Q: What is the target, and where does the binder sit on it?

A: It is a DUF4180 domain-containing protein from unclassified Chloroflexota. The site is mostly helical, with exposed aromatic and aliphatic side chains bordered by polar and charged residues. The binder is an 82-residue miniprotein that lays three helices against it.

Q: Here is the target sequence: MNAIKIHTKQGDYLICQPGSGLISTEQDILDVLAFGYGMEQNRLIIHKTELHPDFFNLKTGLLGSIFLKLSNYHVKTAFIIELDKIESERFHELIYEHKRSREIRFFEDLASAEQWLFQD

And here is the starting binder: MRRLSPRSDGVVAELVARFRRVQEALREEIESGDQSAAGRRRRAELRDELFGLLDQMAAIYAAEGAEEEFRRLPQRLQRRRR

The two are predicted to dock like this:
């Protein structure tokens, strides 16, 4: 998985590059985070199209592995997802639990994610 | 704000200096655009060293009860060069 830097009026952030491979392992997220440190960026957007489907199946542990690394290295991350496509009640509870998180949140569109990334 | 002991503060300063050298090397490897197997291997090695250094710093902060102070460290490691 590769990331690219996006410039906005509020500042810069990283987004996972479409078509560069899915985030399917812990190593994939570590590669993105290392790129962020190399480019001095600690704000990240991950669109659902760049996530292996195992992310949305909580039993696989993929989400847990990713969240642990994001939290351990304190990278502010917004996930862009489609709420109406998620059938798991447990996943919806996870989304709700992160509604006021200062480090990891879920959004349905890029504009909302960008706005939150640059809030204190 | 919790402060590290003088010994730990010195060790962390050395780790930060190493971290910044690895960070610069990683930036250079990224900007080279080398997509060969050798290039990918070099970036992977730099990545592993970078996270190893962060883990060592985190452990020092944890041992001194200063985990909250470590939370701000990634932002303070941002390069300000022009």
């Amino acid at each position: 998985m590769n990331a690219i830097k996006i410039h906005t009026k509020q500042g810069d952030y990283l987004i996972c590059q479409p078509g560069s491979g899915l985030i399917s392992t812990e190593q994939d997220i570590l590669d993105v985070l290392a790129f962020g440190y190399g480019m001095e960026q600690n704000r990240l957007i991950i669109h659902k199209t760049e996530l292996h489907p195992d992310f949305f199946n909580l039993k696989t542990g993929l989400l847990g592995s990713i969240f642990l690394k994001l939290s351990n290295y304190h990278v502010k991350t917004a996930f862009i997802i489609e709420l109406d496509k998620i059938e798991s009640e447990r996943f919806h509870e996870l989304i709700y639990e992160h509604k006021r998180s200062r480090e990891i949140r879920f959004f349905e569109d890029l504009a909302s994610a960008e706005q939150w990334l640059f809030q204190d | 704000m919790r402060r590290l002991s003088p010994r730990s503060d010195g060790v962390v300063a050395e780790l930060v200096a190493r971290f910044r050298r690895v960070q610069e090397a990683l930036r250079e490897e990224i900007e080279s655009g080398d997509q060969s197997a050798a290039g990918r291997r070099r970036r992977a090695e730099l990545r592993d060293e970078l996270f190893g250094l962060l883990d060592q710093m985190a452990a020092i902060y944890a041992a001194e009860g200063a985990e909250e102070e470590f939370r701000r460290l990634p932002q303070r490691l941002q390069r300000r060069r022009r």

How do they fit together?

A: Every structure and every verdict on binding here comes from computation, with no measurement behind it. Target Tyr37 lies in the middle of the interface, surrounded by binder Phe19, Leu50, Phe51 and Leu54, while binder Gln23 hydrogen-bonds to its backbone. Binder Leu26 and Ile30 cover the adjoining stretch of target helix. Around the edge, binder Arg27, Arg47 and Arg71 form salt bridges with target Glu40, Asp31 and Glu103, respectively.

Q: What does the swap p.Phe70Asp do in the binder's third helix?

A: It is expected to hurt badly. Phe70 only grazes target Asn72 and His74, yet the mutant cannot be placed reliably on the target. Such light contact does not explain so large a loss. Aspartate may unsettle the binder's own helix or its packing.

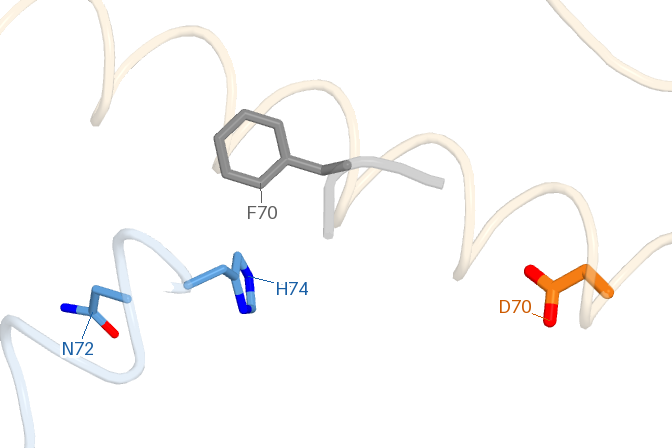
Overlay of p.Phe70Asp near target Asn72 and His74, with the old side chain gray, the new one orange and target residues blue. These views use one predicted model apiece and draw its polar contacts as dashes; the text counts only contacts that most of the models share.

Q: What about p.Leu54Glu, in the second helix?

A: This too is expected to hurt a great deal. Leu54 rests against target Tyr37 and Tyr73, and with glutamate there no dependable binding arrangement emerges. The likely cost is losing a hydrophobic side chain beside the rings, perhaps compounded by burying a charge.

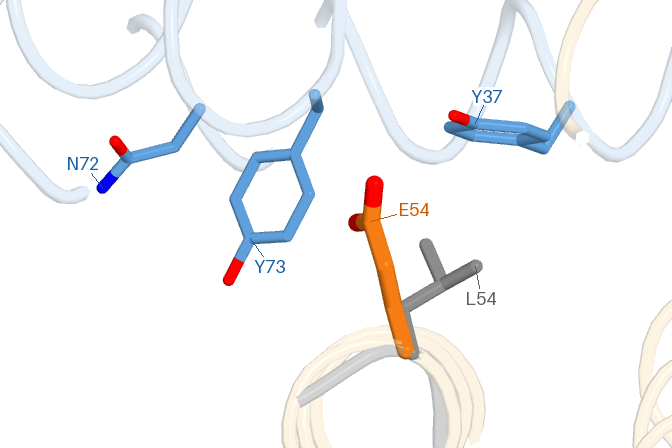
Overlay of p.Leu54Glu with target Tyr37, Asn72 and Tyr73.

Q: And p.Leu54Ala at the same position?

A: Alanine is also expected to hurt severely, leaving the binder's position uncertain. It carries no charge, but it is probably too short to reach target Tyr37 and Tyr73 as leucine does. Taken with the glutamate mutant, this suggests that the position needs nonpolar bulk.

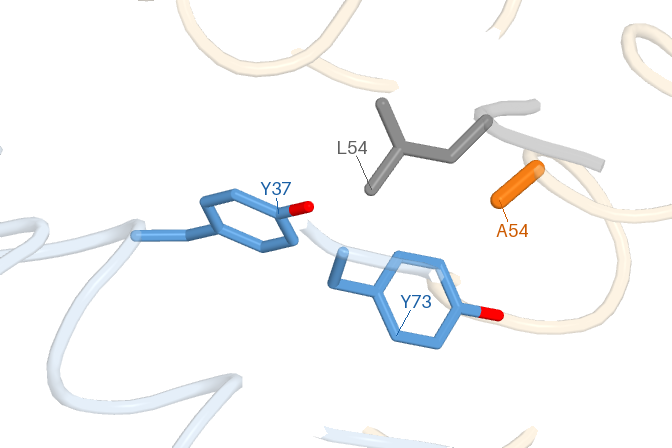
Close-up of p.Leu54Ala with target Tyr37 and Tyr73.

Q: How does the pair p.Gln23Leu and p.Asp55Leu fare?

A: Together they are expected to hurt heavily. Gln23, on the binder's first helix, hydrogen-bonds to the backbone of target Tyr37, and Asp55, on the second, to target Tyr73. Leucine side chains can make neither bond, and the mutant has no convincing docked structure. Those polar links may help align the binder, though the damage cannot be assigned to either swap alone.

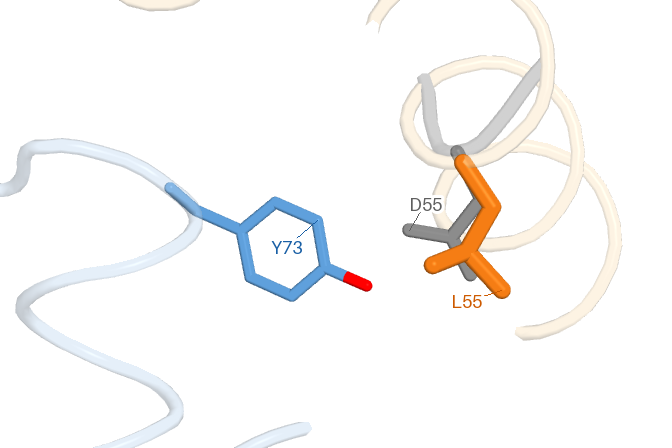
Overlay of p.Asp55Leu beside target Tyr73.

Q: What if p.Leu54Glu is combined with p.Arg71Gly?

A: The combination is expected to hurt greatly, so the starting binder remains the best design so far. Besides the leucine against target Tyr37 and Tyr73, it removes a third-helix arginine that leans on target His74 and pairs with Glu103. No trustworthy complex results. Since p.Leu54Glu is so damaging alone, this says little about the glycine.

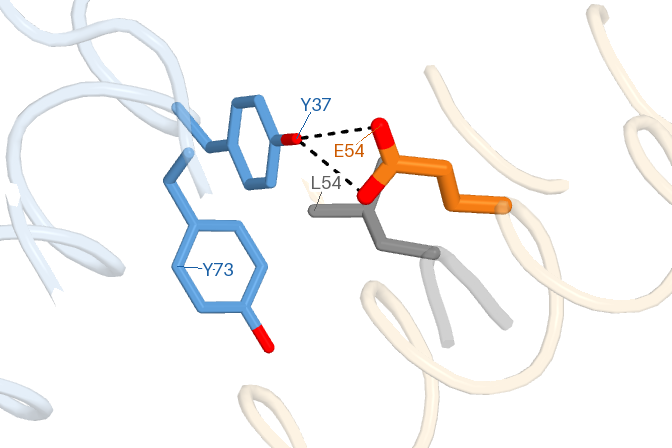
Close-up of p.Leu54Glu with target Tyr37 and Tyr73.

Q: What happens with p.Gln78Met, in the third helix?

A: It is expected to help a great deal, and this mutant becomes the best design so far. The glutamine only brushes target Glu40 and Asn42, whereas methionine settles against target Gly36, Tyr37, Gln41, Asn42 and Val75. Its flexible, nonpolar side chain seems to fill a recess that glutamine leaves unused. Binder Arg71 stops resting on target His74, apparently an affordable loss.

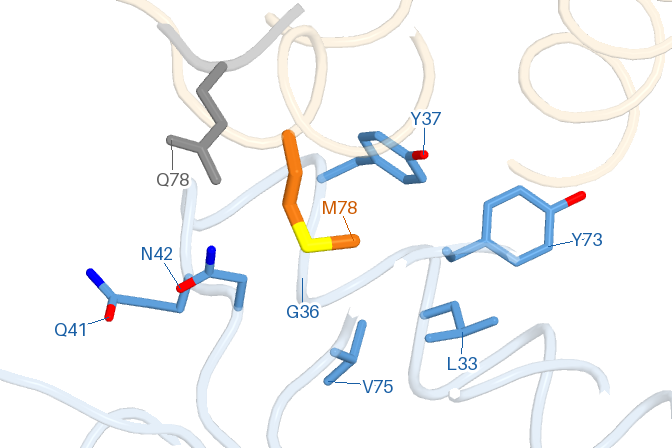
Overlay of p.Gln78Met among target Gly36, Tyr37, Gln41, Asn42 and Val75.

Q: With Met78 kept, what does p.Asp48Arg do?

A: That swap is expected to hurt. Asp48, on the second helix, just skims target Gln27, and arginine finds no lasting partner on the target. The contacts offer no clear reason for the decline, though reversing the charge beside binder Arg47 might be unfavorable.

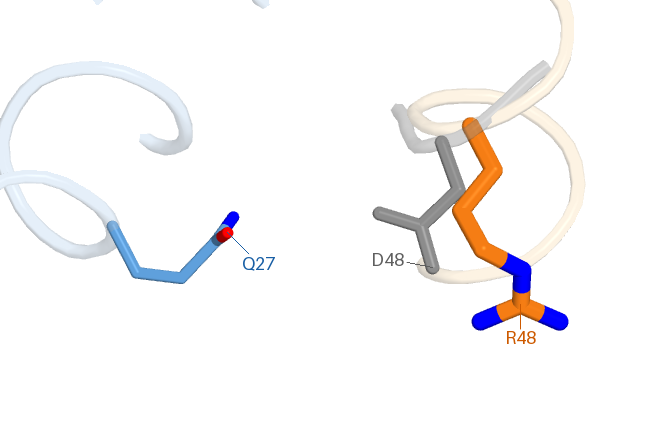
Close-up of p.Asp48Arg near target Gln27.

Q: How does p.Leu54Ala behave in the Met78 design?

A: Once again it is expected to hurt badly. Leucine still lies against target Tyr37 and Tyr73, and trimming it leaves the binder without a well-defined placement. The added methionine evidently cannot stand in for that packing, even though it also touches Tyr37.

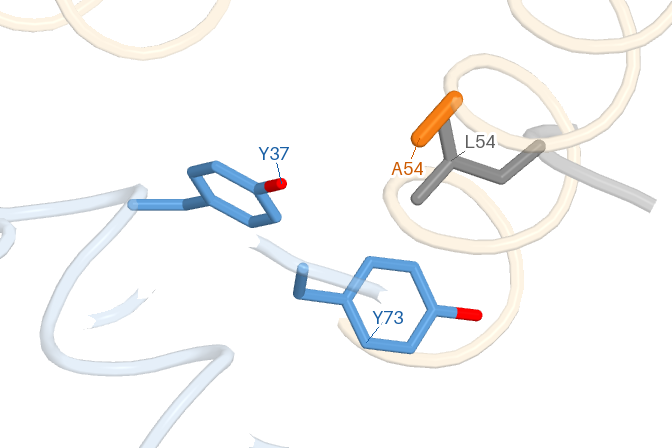
Close-up of p.Leu54Ala beside target Tyr37 and Tyr73.

Q: What about p.Asp48Ala with p.Phe51His, both in the second helix?

A: The pair is expected to hurt severely. Asp48 hardly reaches target Gln27, but Phe51 nestles among target Leu30, Leu33, Ala34, Tyr37 and Tyr73. How the mutant would sit is unresolved. A smaller, more polar ring in that hydrophobic patch is a plausible cause, although neither swap is seen alone.

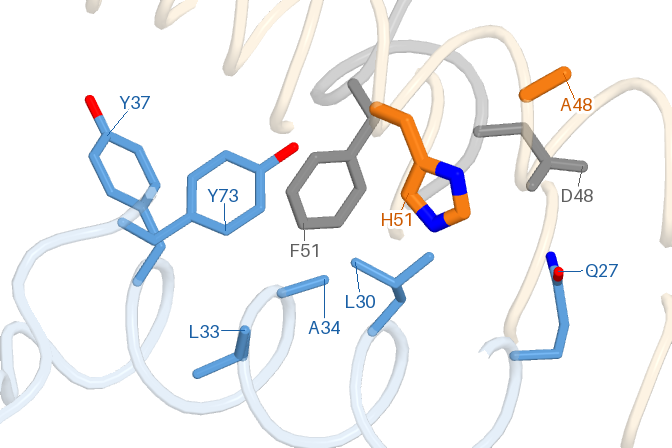
Close-up of p.Phe51His and p.Asp48Ala with target Gln27, Leu30, Leu33, Ala34, Tyr37 and Tyr73.

Q: And p.Pro74Val, in the third helix?

A: Valine is expected to help, and it joins Met78 in the best design so far. Before the swap, Pro74 touches target Tyr73 and makes a backbone hydrogen bond to target Tyr37. Valine instead sits against target Tyr37 and His74.

Removing a proline restores a backbone amide hydrogen and may let the helix settle differently, which would fit the changes elsewhere. Binder Arg20 and Glu68 gain salt bridges to target Glu40 and Arg102, respectively, and binder Phe70 comes to rest on target His74. Meanwhile, binder Gln23 loses its packing against target Tyr37, as does binder Arg47 against target Asp31.

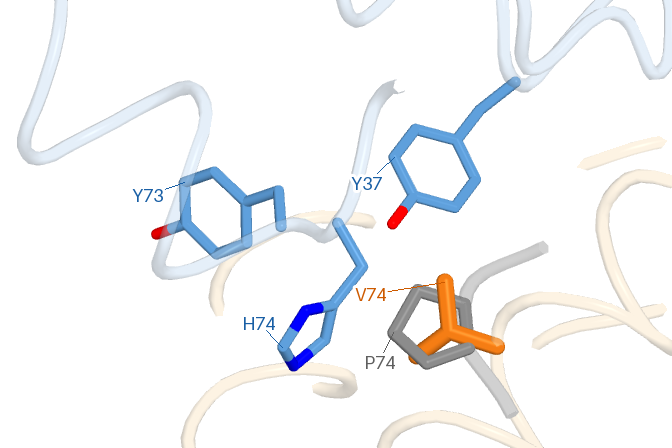
Overlay of p.Pro74Val with target Tyr37, Tyr73 and His74.

Q: What comes of adding p.Glu31Leu and p.Ala66Leu?

A: They are expected to help, and both are carried into the best design so far. On the first helix, Glu31 scarcely meets target Met39, while leucine packs against it, a natural match of nonpolar side chains. Binder position 66, in a loop, has no stable target contact before or after. The bridge from binder Arg20 to target Glu40 disappears. The new packing may explain the gain, but an effect of Leu66 within the binder cannot be separated from it.

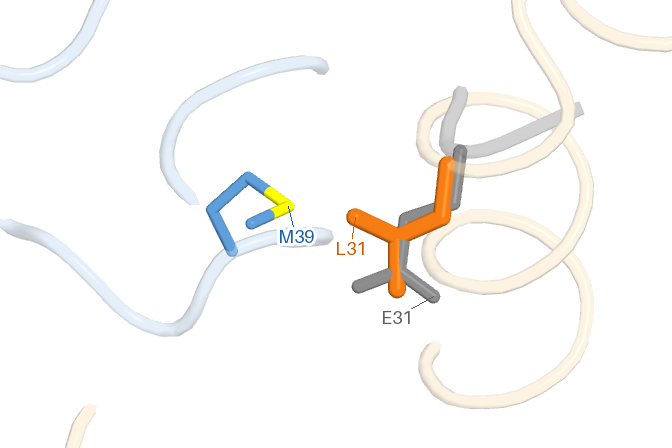
Close-up of p.Glu31Leu beside target Met39.

Q: What does p.Arg81Pro do in the binder's tail?

A: It is expected to make little difference, and it is not kept. Arg81 forms a salt bridge with target Glu40, whereas proline has no persistent contact. An ion pair on a loop near the chain's end may be worth little, since water competes for both charges.

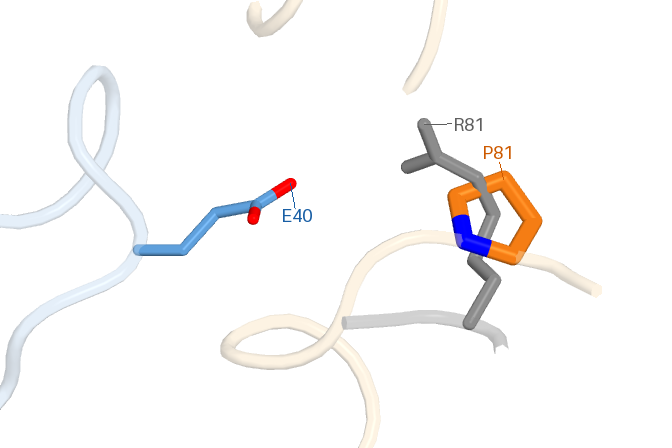
Close-up of p.Arg81Pro near target Glu40.

Q: How about p.Gln35Asp?

A: Essentially no change is expected, so glutamine stays. This position lies in the loop between the binder's first and second helices, and neither side chain engages the target steadily. The added charge is probably too remote to matter.

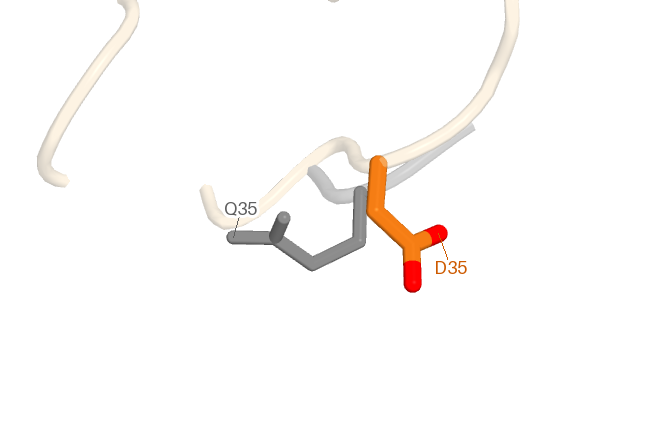
Close-up of p.Gln35Asp, with no target residue near enough to be drawn.

Q: Back in the tail, what about p.Arg81Gly?

A: Glycine is expected neither to help nor to hurt, and it is not adopted. The bridge to target Glu40 goes, along with the one between binder Arg71 and target Glu103. That residues as different as glycine and proline are both tolerated suggests Arg81 contributes little.

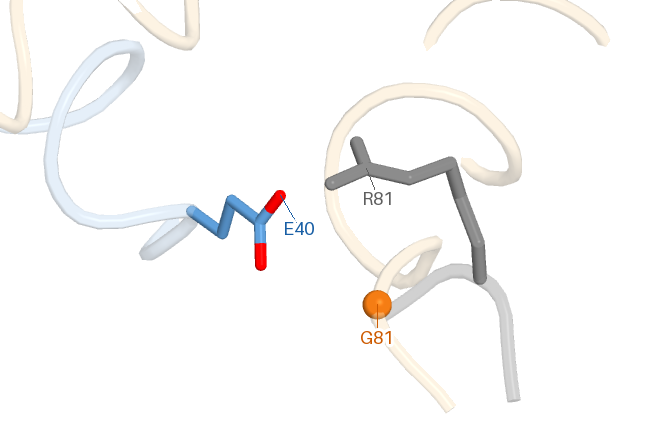
Close-up of p.Arg81Gly near target Glu40.

Q: What is the effect of p.Phe51Tyr?

A: The swap is expected to hurt, so phenylalanine stays. Tyrosine hydrogen-bonds to the backbone of target Leu30 and Ala34 and still packs against those residues and Tyr73, but it gives up phenylalanine's contact with target Leu33 and Tyr37. Binder Leu31 and Asp55 also lose their packing against target Met39 and Tyr73, and binder Arg71 its bridge to target Glu103. Accommodating the hydroxyl probably shifts the binder, costing more than the new hydrogen bonds return.

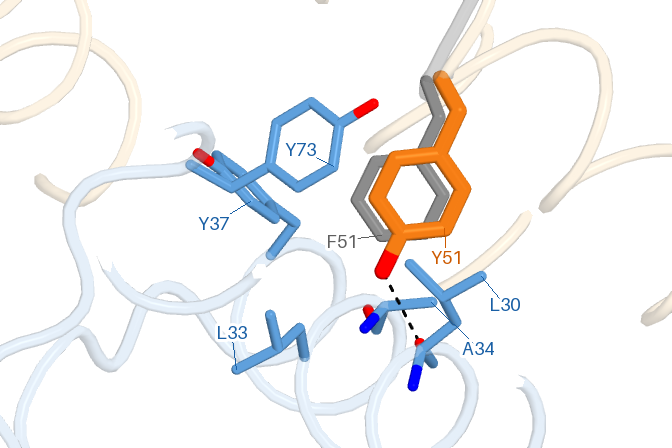
Close-up of p.Phe51Tyr among target Leu30, Leu33, Ala34, Tyr37 and Tyr73.

Q: And p.Glu68Asp, in the third helix?

A: Predicted binding stays about level, and Glu68 remains. Glutamate reaches target Arg102 to form a salt bridge, while the shorter aspartate holds no steady contact. Binder Arg71 also lets go of target Glu103, so these peripheral charge pairs appear dispensable.

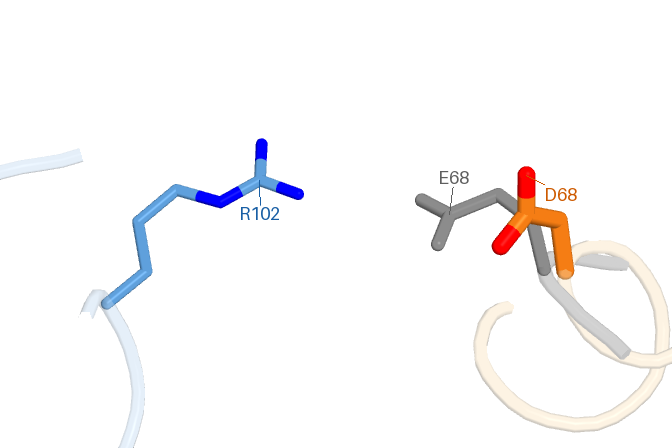
Close-up of p.Glu68Asp near target Arg102.

Q: What does p.Phe70Tyr do?

A: It is expected to be neutral and is not retained. Either ring lies against target His74, although the mutant lacks the bridge from binder Arg71 to target Glu103. Given the large loss with aspartate in the starting binder, this position may need a bulky or aromatic side chain while having room for a hydroxyl.

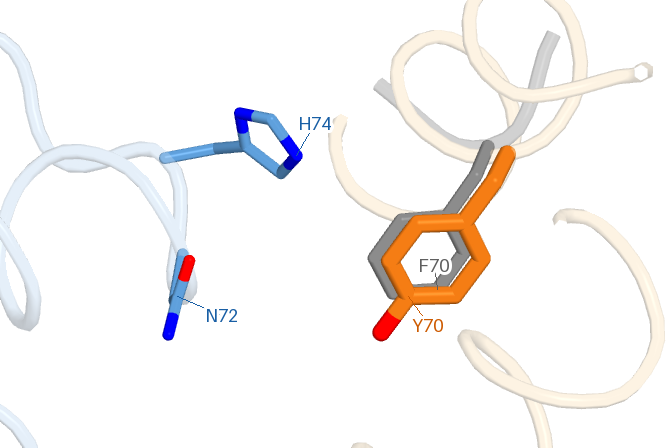
Close-up of p.Phe70Tyr with target Asn72 and His74.

Q: Which design comes out best overall?

A: The one carrying p.Glu31Leu, p.Ala66Leu, p.Pro74Val and p.Gln78Met. It is predicted to bind far better than the starting binder, and its interface is modelled with confidence.

Its sequence is: MRRLSPRSDGVVAELVARFRRVQEALREEILSGDQSAAGRRRRAELRDELFGLLDQMAAIYAAEGLEEEFRRLVQRLMRRRR

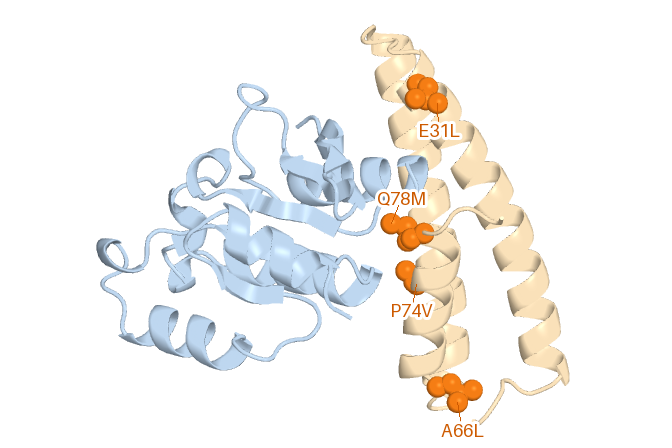
The whole final complex, with the target pale blue, the binder pale orange and the side chains that differ from the start as orange spheres.

Q: What does this target want from a binder?

A: The predictions favor close nonpolar packing around target Tyr37 and Tyr73. On the binder's second helix, that means phenylalanine at 51 and leucine's bulk at 54. On the third, they favor a flexible hydrophobic methionine at 78, valine over proline at 74, and an aromatic ring at 70. Binder Phe19, Leu26, Ile30 and Leu50 complete the modelled hydrophobic face, though none is varied here. Binder Leu31 extends it over target Met39, with support only as a pair with Leu66.

The predictions also favor keeping the hydrogen-bonding binder residues Gln23 and Asp55, judged together, while the outer salt bridges from binder Glu68, Arg71 and Arg81 seem to matter little. They argue against shrinking or charging position 54, putting a more polar ring at 51, and placing aspartate at 70 or arginine at 48.